Designing an antibody Fv against a DUF4332 domain-containing protein

The target was a DUF4332 domain-containing protein from unclassified Chloroflexota, possibly a single domain of it.

Target sequence: MEIVLELVKLSDLARLPGVMGIRARLYYAAGIDSVEKMAGSEPQALLRLTADFVGWTGFEGIPPLPKEVSSTIANARKLPKVVEW

Starting antibody Fv: VH: QVQLQQSGGGSVKPGGSLKLSCSASGFTDDNLHNSWVRQTPEKRLEWVASMSKSGTTYYPDTVKGRFTISRDTVKNIVYLQMSSLRSEDTAMYYCVRMKSGRDYWGQGTTVTVSS VL: DVLLTQTPLSLPVSLGEQASISCRSSQSLLLSDGNNYLEWYLQKPGQSPKLLIYKASNRLSGVPDRFSGSGSGTDFTLKISRVEAEDLGIYYCFQRLQIPATFGGGTKLEIK

Modelled complex:
């Protein structure tokens, strides 16, 4: 059940341009686990959240850059909700 | 060469205050968290404060409200202000710069809280 | 809070023997990226703690091959294949996945 829910949430995130594989897993692990949460994020707050998470834990990858974050949030605000859980 | 040099320890009575300093040299621009870790006389290690590169601070409940981590980025110094000190705060205090797969520890400074 | 329980508390060994130290976490340290966020430190007498192993199994540069970390989720092990005198001291496991960051209680490796 929880493994299936995780896969559904990662798949939902992966609808966003540039959010696949390790990037989707980064957002998920940092607590942004849906397109809806991404759409509601403030760009500077999301930048801090991801940078602090990567820096503190050592999660693999480079944290997203400011333009990437702004673009991802904007794209999230345009997507319809297609997955319910 | 990367070095963390500590100062500011000592003895104080319960209810007293101390400010610890940690001077860093040899560090280039990196994404290390500044942290304080203490070691009790029983050799237990306890994390007591961190500050991220963004300036966000974190504390365990055992010291929250009594300890404050701060920094001077120009002088490259990290501080731990300790207030309302208790006998259980007696420990060797280490400043640490942490990143996964990399850490740097200061030499330690002793804080003794006793009557 | 994540509680790390180390066993044994004291581990007497003869030089050249294998040593094995256990760390159990009250919560899983495995994240969705497939990594286990547990670290191992050694504090030699009179020194500051030093990082040996990160993400459960990755040795830092300069750490001898006789040290190996393993485990997943909640159960982790540090092994020393042939103990040398320079390996003596107190070993701590550490997690910083969750706030507060926490250390295990320590395992003292000492000569039998």
């Amino acid at each position: 059940m929880e493994i299936v829910l995780e896969l559904v949430k990662l798949s939902d995130l992966a609808r966003l341009p540039g959010v696949m594989g390790i990037r989707a897993r980064l957002y998920y692990a940092a607590g942004i686990d849906s397109v809806e949460k991404m759409a509601g994020s403030e760009p500077q707050a999301l930048l801090r959240l991801t940078a602090d998470f990567v820096g503190w834990t050592g999660f693999e990858g480079i944290p997203p850059l400011p333009k990437e974050v702004s673009s991802t949030i904007a794209n999230a605000r345009k997507l319809p909700k297609v997955v319910e859980w | 060469q990367v070095q963390l040099q500590q100062s500011g320890g000592g003895s104080v009575k319960p209810g007293g205050s101390l400010k610890l300093s940690c001077s860093a040299s040899g560090f280039t621009d990196d994404n290390l968290h500044n942290s304080w870790v203490r070691q009790t006389p029983e050799k237990r290690l306890e994390w007591v404060a961190s500050m991220s590169k963004s300036g966000t601070t974190y504390y365990p409940d055992t010291v929250k409200g009594r300890f404050t981590i701060s920094r001077d980025t120009v002088k490259n110094i990290v501080y731990l202000q300790m207030s309302s000190l208790r006998s259980e705060d007696t420990a060797m205090y280490y400043c640490v710069r942490m990143k996964s797969g990399r850490d740097y520890w200061g030499q330690g400074t002793t804080v003794t809280v006793s009557s | 809070d994540v509680l790390l329980t180390q066993t044994p508390l004291s581990l007497p060994v003869s030089l050249g023997e294998q040593a094995s130290i256990s760390c159990r976490s009250s919560q899983s340290l495995l994240l969705s990226d497939g990594n286990n966020y547990l670290e191992w430190y050694l504090q030699k007498p009179g020194q500051s703690p030093k990082l040996l192993i990160y993400k459960a199994s990755n040795r830092l540069s300069g750490v001898p091959d006789r040290f190996s970390g393993s485990g997943s989720g909640t159960d982790f092990t540090l092994k020393i294949s042939r103990v040398e005198a320079e390996d003596l001291g107190i070993y701590y496991c550490f997690q910083r996945l969750q706030i507060p960051a926490t250390f295990g209680g320590g395992t003292k490796l000492e000569i039998k």

All structures and all shifts in binding described here were computed, not measured.

Round one changed H:His33 to Leu and L:Arg96 to Leu, and the prediction came out about level with the start. (H: and L: mark the antibody's heavy and light chains, each numbered sequentially; target residues have no prefix.) Both leucines lay against Trp56, but H:33 let go of Gly55, and L:96 kept only the hydrogen bond made by its own backbone. The pose shifted, bringing H:Tyr58 onto Leu49 and Trp56, so gains may have offset losses. The starting antibody remained the working design.

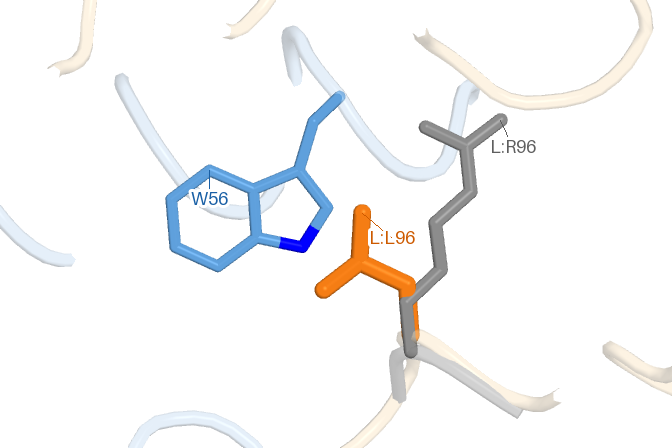
L:Arg96 to Leu beside Trp56, with the old binder laid onto the new pose, the old side chain gray, the new one orange and the target blue. Dashes in these pictures mark polar contacts in a single prediction; the text counts only contacts that most of the models share.

Round two, L:Lys55 to Ile with L:Ala101 to Thr, came out behind in the prediction. The lysine had rested on Gly58 and hydrogen-bonded to its backbone, while the alanine only grazed Trp56. An isoleucine side chain cannot make that bond, but the variant could not be placed reliably on the target, so the cause stayed uncertain. The pair was dropped.

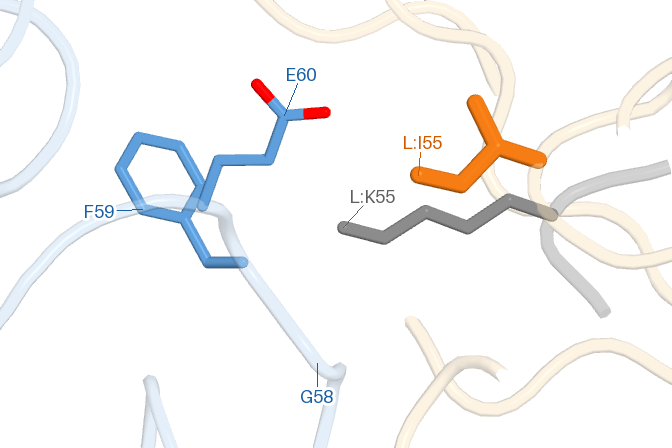
L:Lys55 to Ile, with Gly58, Phe59 and Glu60.

In round three, L:Tyr37 to Leu and L:Lys55 to His had a neutral predicted effect. The smaller leucine kept Thr57 but lost Phe59. Histidine stayed against Gly58 and bonded to the backbone of Thr57 instead, suggesting that another polar side chain could serve here. Neither change was kept.

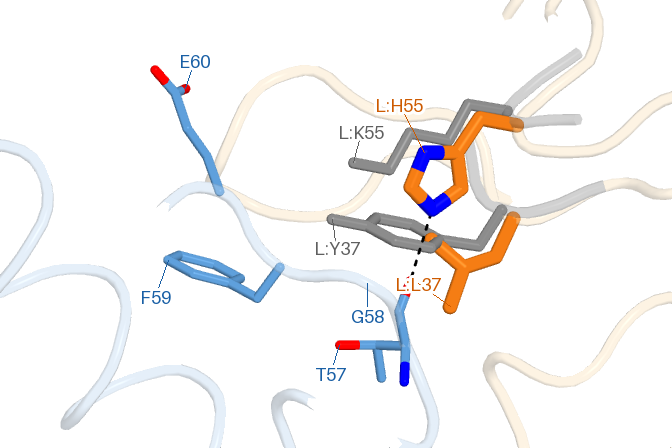
L:Tyr37 to Leu and L:Lys55 to His, with Thr57, Gly58, Phe59 and Glu60.

Round four changed H:Ser100 to Met and L:Ser32 to Gly, for no real predicted gain or loss. Methionine reached Thr57 and Gly58, which serine had only brushed, while L:32 lost its backbone hydrogen bond to Arg25. The two effects may have cancelled, and the working design stood.

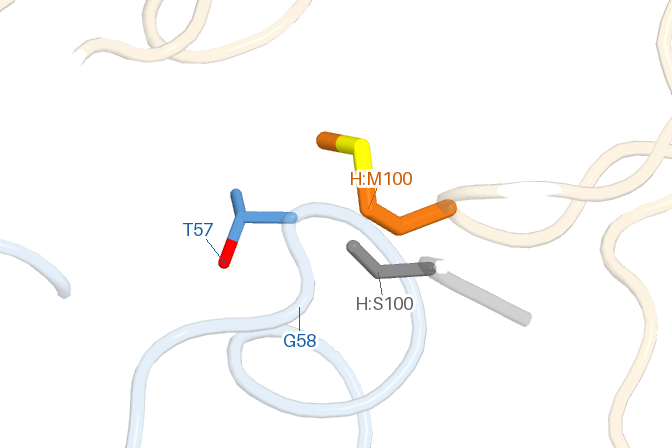
H:Ser100 to Met, with Thr57 and Gly58.

With H:Ser50 to Asn and L:Arg96 to Lys, round five scored level with the working design. Asparagine met Trp56 as serine had, and lysine, another long, positively charged side chain, reproduced arginine's packing and hydrogen bonds with Trp56. These conservative changes were not carried forward.

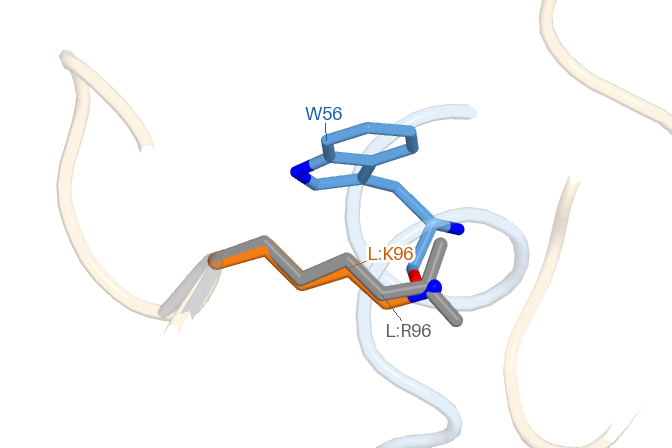
L:Arg96 to Lys beside Trp56, with the old binder laid onto the new pose.

Round six changed H:Thr56 to Phe and L:Ser28 to Tyr, and the predicted effect was positive. Threonine, in the second heavy-chain binding loop, had hardly reached Asp52. The phenylalanine ring lay against Arg48 and Leu49, where a leucine and the hydrocarbon stem of an arginine offer a greasy surface. Nearby, H:His33 and H:Ser54 gained hydrogen bonds to Asp52. The new tyrosine only skimmed Arg25, so the ring at H:56 seemed the likelier cause, though it was not tested alone. Both changes entered the working design.

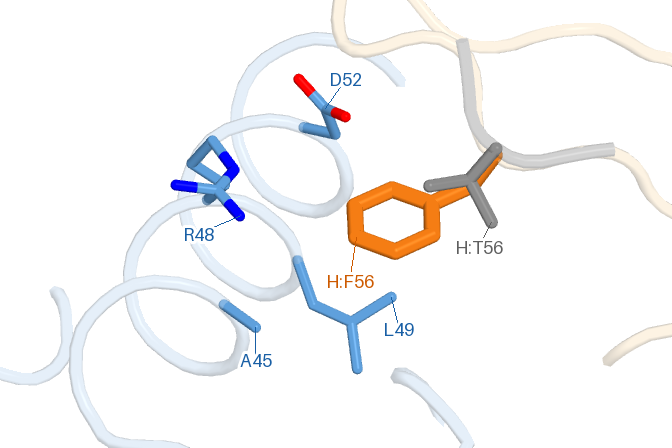
H:Thr56 to Phe, with Ala45, Arg48, Leu49 and Asp52, the old binder laid onto the new pose.

Round seven, L:Leu30 to Tyr with L:Asp33 to Glu, came out ahead in the prediction. In the first light-chain loop, tyrosine settled against Arg25, which leucine had scarcely met; aromatic rings pair well with arginine's flat, charged end. The aspartate had touched Phe59 and bonded to the backbone of Glu60, but its negative charge also sat near that of Glu60. Its replacement made no lasting contact. Better packing and less repulsion may have outweighed the losses, which included a bond from L:Asn35 to Glu60. Both changes were kept.

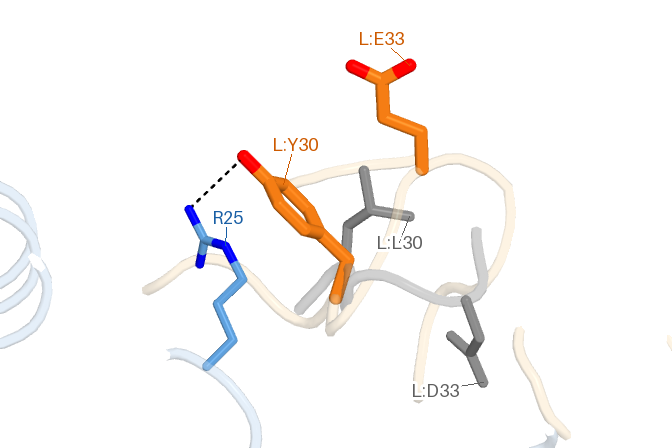
L:Asp33 to Glu and L:Leu30 to Tyr, with Arg25, the old binder laid onto the new pose.

Changing L:Arg96 to Leu and L:Ile99 to Gly in round eight brought a large predicted loss. Arginine had both bonded to Trp56 and leaned on it, whereas the isoleucine had no stable contact by this stage. No dependable pose emerged. Since leucine at L:96 had been tolerated in round one, the glycine may have loosened this third light-chain loop, alone or together with the leucine. The pair was discarded.

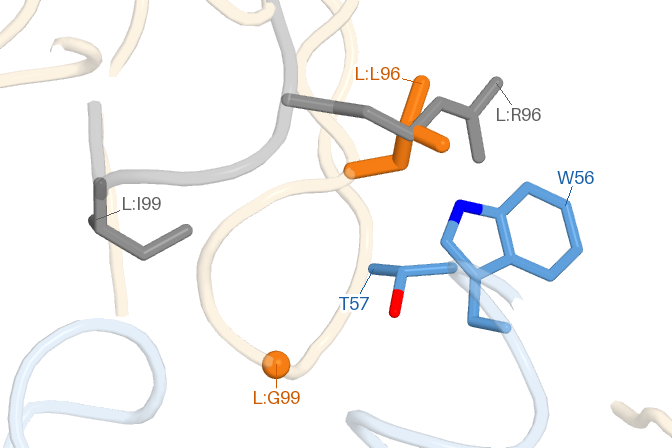
L:Arg96 to Leu and L:Ile99 to Gly, with Trp56 and Thr57.

Round nine returned to H:His33 to Leu and L:Arg96 to Leu, and scored above the working design. Both leucines again met Trp56, offering nonpolar surface to its large ring, at the cost of histidine's contact with Asp52 and arginine's bond to the Trp56 backbone. H:Ser52 and H:Tyr58 also closed on Trp56 and H:Phe56 reached Ala45, while H:Met98 slipped off Trp56. The same pair had been neutral in round one, so its value apparently depended on the changes adopted since. It joined the working design.

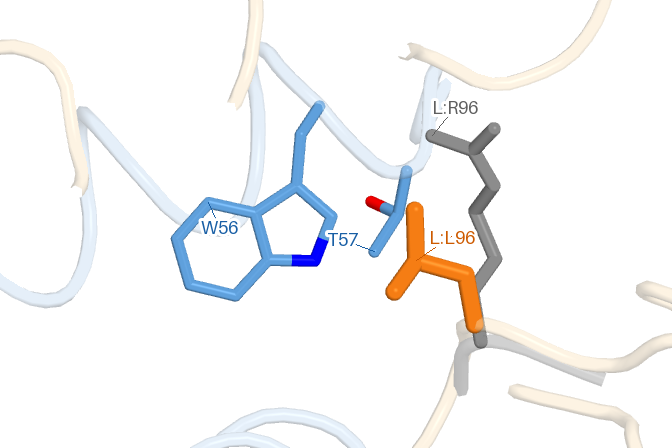
L:Arg96 to Leu, with Trp56 and Thr57.

In round ten, H:Ser100 to Thr and L:Ala101 to Pro gave a predicted gain. Threonine, in the third heavy-chain loop, kept serine's backbone bond with Trp56 and its contact with Thr57, and added a hydrogen bond to the Thr57 backbone. Neither alanine nor proline held a contact with the target, so any help from proline was probably indirect, perhaps through stiffening its loop. Although L:Lys55 and L:Leu96 lost hydrogen bonds, both changes were carried forward.

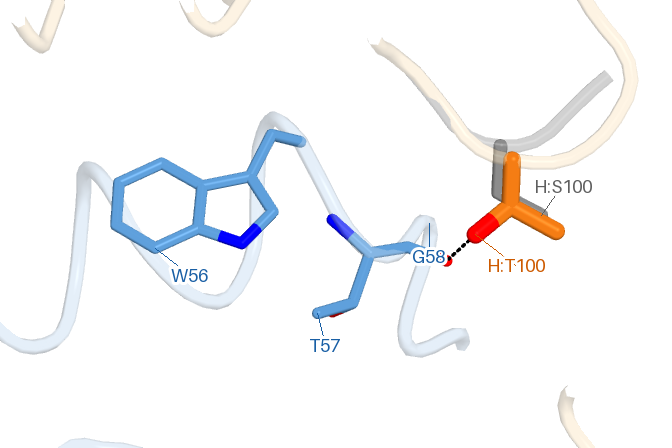
H:Ser100 to Thr, with Trp56, Thr57 and Gly58.

Round eleven changed H:Phe56 to Asp and L:Tyr30 to Leu, and fell far behind in the prediction. Aspartate gave up the ring's contacts with Ala45, Arg48 and Leu49 and put a negative charge near Asp52. Leucine lost the hydrogen bond that tyrosine by now made to Arg25, along with most of the packing. Either loss could have mattered, and the working design kept both rings.

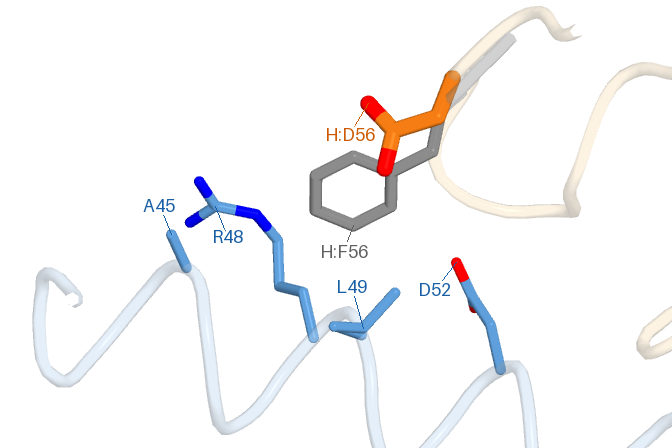
H:Phe56 to Asp, with Ala45, Arg48, Leu49 and Asp52.

The predicted effect of round twelve, H:Leu33 to Ala with H:Met98 to Trp, was strongly negative. Alanine still touched Trp56, and tryptophan only grazed it, as methionine had, while H:Ser52 lost its contact there. The contacts explained little of so large a drop; alanine may have covered too little of Trp56, or the bulky tryptophan may have fitted poorly. Neither was adopted.

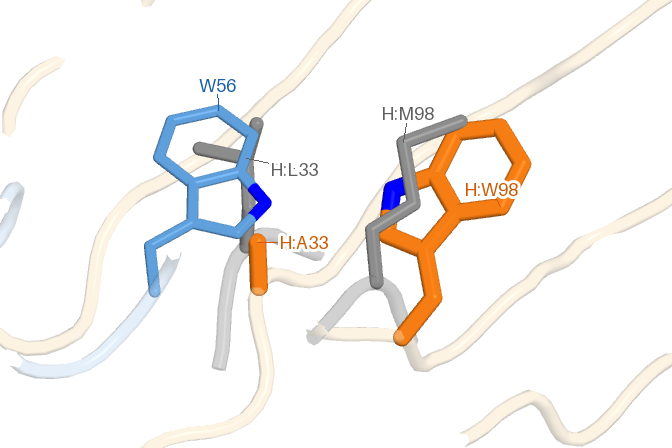
H:Leu33 to Ala and H:Met98 to Trp, with Trp56.

Round thirteen, H:Ser52 to Val with H:Tyr58 to Thr, scored far below the working design. Valine still met Asp52 and Trp56 but had no hydroxyl to bond to the aspartate, and threonine lost tyrosine's faint touch on Leu49 and Trp56. H:Leu33 also left Trp56, and H:Phe56 left Arg48 and Leu49, suggesting that the disturbance spread to neighboring contacts. The changes were set aside.

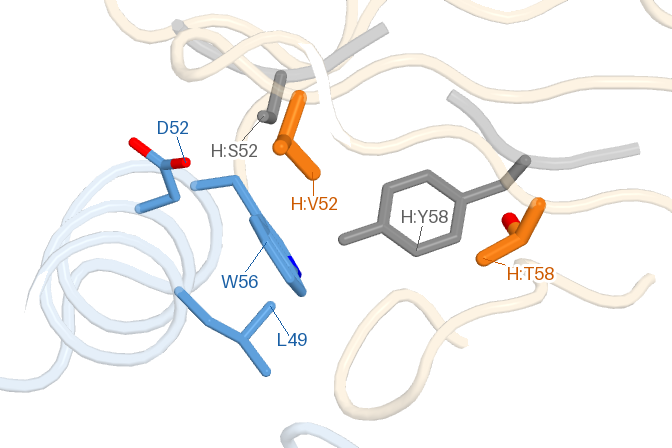
H:Ser52 to Val and H:Tyr58 to Thr, with Leu49, Asp52 and Trp56.

Round fourteen changed L:Tyr30 to Arg and L:Leu31 to Thr, with a heavy predicted loss. Arginine made no lasting contact, plausibly repelled by Arg25. Leucine had spanned Arg25, Phe53 and Phe59, but the smaller, more polar threonine held only Phe59. L:Glu33 also moved close to the like-charged Glu60. The working design was left as it was.

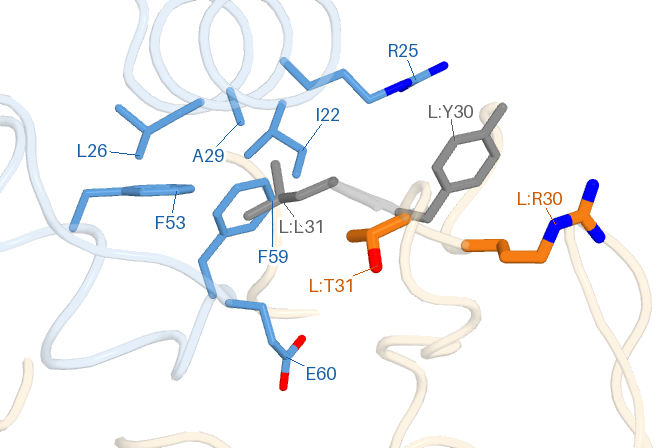
L:Leu31 to Thr and L:Tyr30 to Arg, with Ile22, Arg25, Leu26, Ala29, Phe53, Phe59 and Glu60.

In round fifteen, H:Ser52 to Tyr and L:Tyr37 to Leu came out far behind in the prediction. Serine had fitted against Asp52 and Trp56, bonding to the aspartate, and L:Tyr37 had rested on Thr57. The variant yielded no trustworthy pose. Leucine at L:37 had been tolerated in round three, in a different setting, so crowding at H:52 was a plausible but unproven cause. This pair was dropped too.

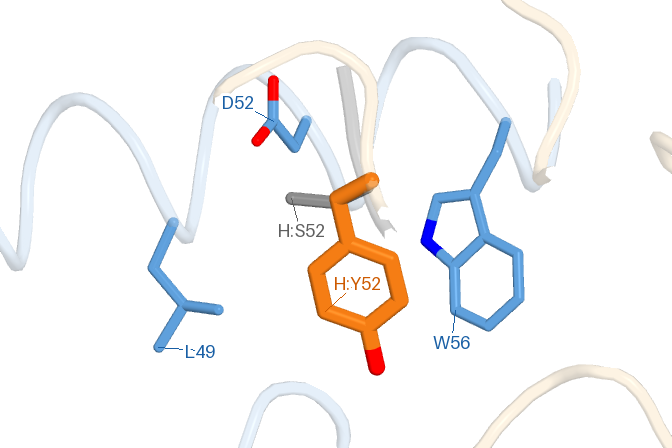
H:Ser52 to Tyr, with Leu49, Asp52 and Trp56.

The best design was therefore the one from round ten, which scored far above the start and had a confidently predicted interface. It carried H:Leu33, H:Phe56, H:Thr100, L:Tyr28, L:Tyr30, L:Glu33, L:Leu96 and L:Pro101.

Final antibody Fv: VH: QVQLQQSGGGSVKPGGSLKLSCSASGFTDDNLLNSWVRQTPEKRLEWVASMSKSGFTYYPDTVKGRFTISRDTVKNIVYLQMSSLRSEDTAMYYCVRMKTGRDYWGQGTTVTVSS VL: DVLLTQTPLSLPVSLGEQASISCRSSQYLYLSEGNNYLEWYLQKPGQSPKLLIYKASNRLSGVPDRFSGSGSGTDFTLKISRVEAEDLGIYYCFQLLQIPPTFGGGTKLEIK

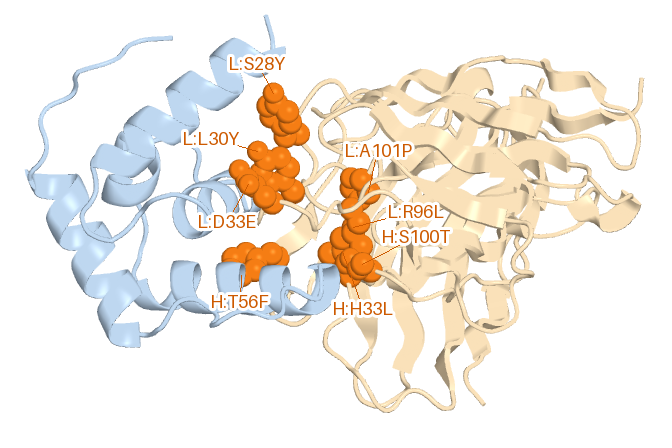
The whole final complex, with the target pale blue, the binder pale orange and side chains that differ from the start as orange spheres.

The predictions favored a binder that surrounded Trp56 with nonpolar side chains, here H:Leu33, L:Leu96 and L:Ile99, while H:Thr100 hydrogen-bonded to the backbone of Trp56 and Thr57. At Asp52 they favored small hydroxyl-bearing partners, H:Ser52 and H:Ser54, with an aromatic ring at H:56 covering Ala45, Arg48 and Leu49. On the light-chain side, they favored tyrosine at L:30 against Arg25 and leucine at L:31 reaching Phe53 and Phe59, while L:Tyr28 and its neighbors extended the interface to Glu2, Ile3 and Glu6.

Because every change was made in a pair, the cautions remained inferences. The predictions argued against like charges near Asp52, Glu60 or Arg25, valine or tyrosine at H:52, glycine at L:99, and trading leucine at H:33 for extra bulk at H:98.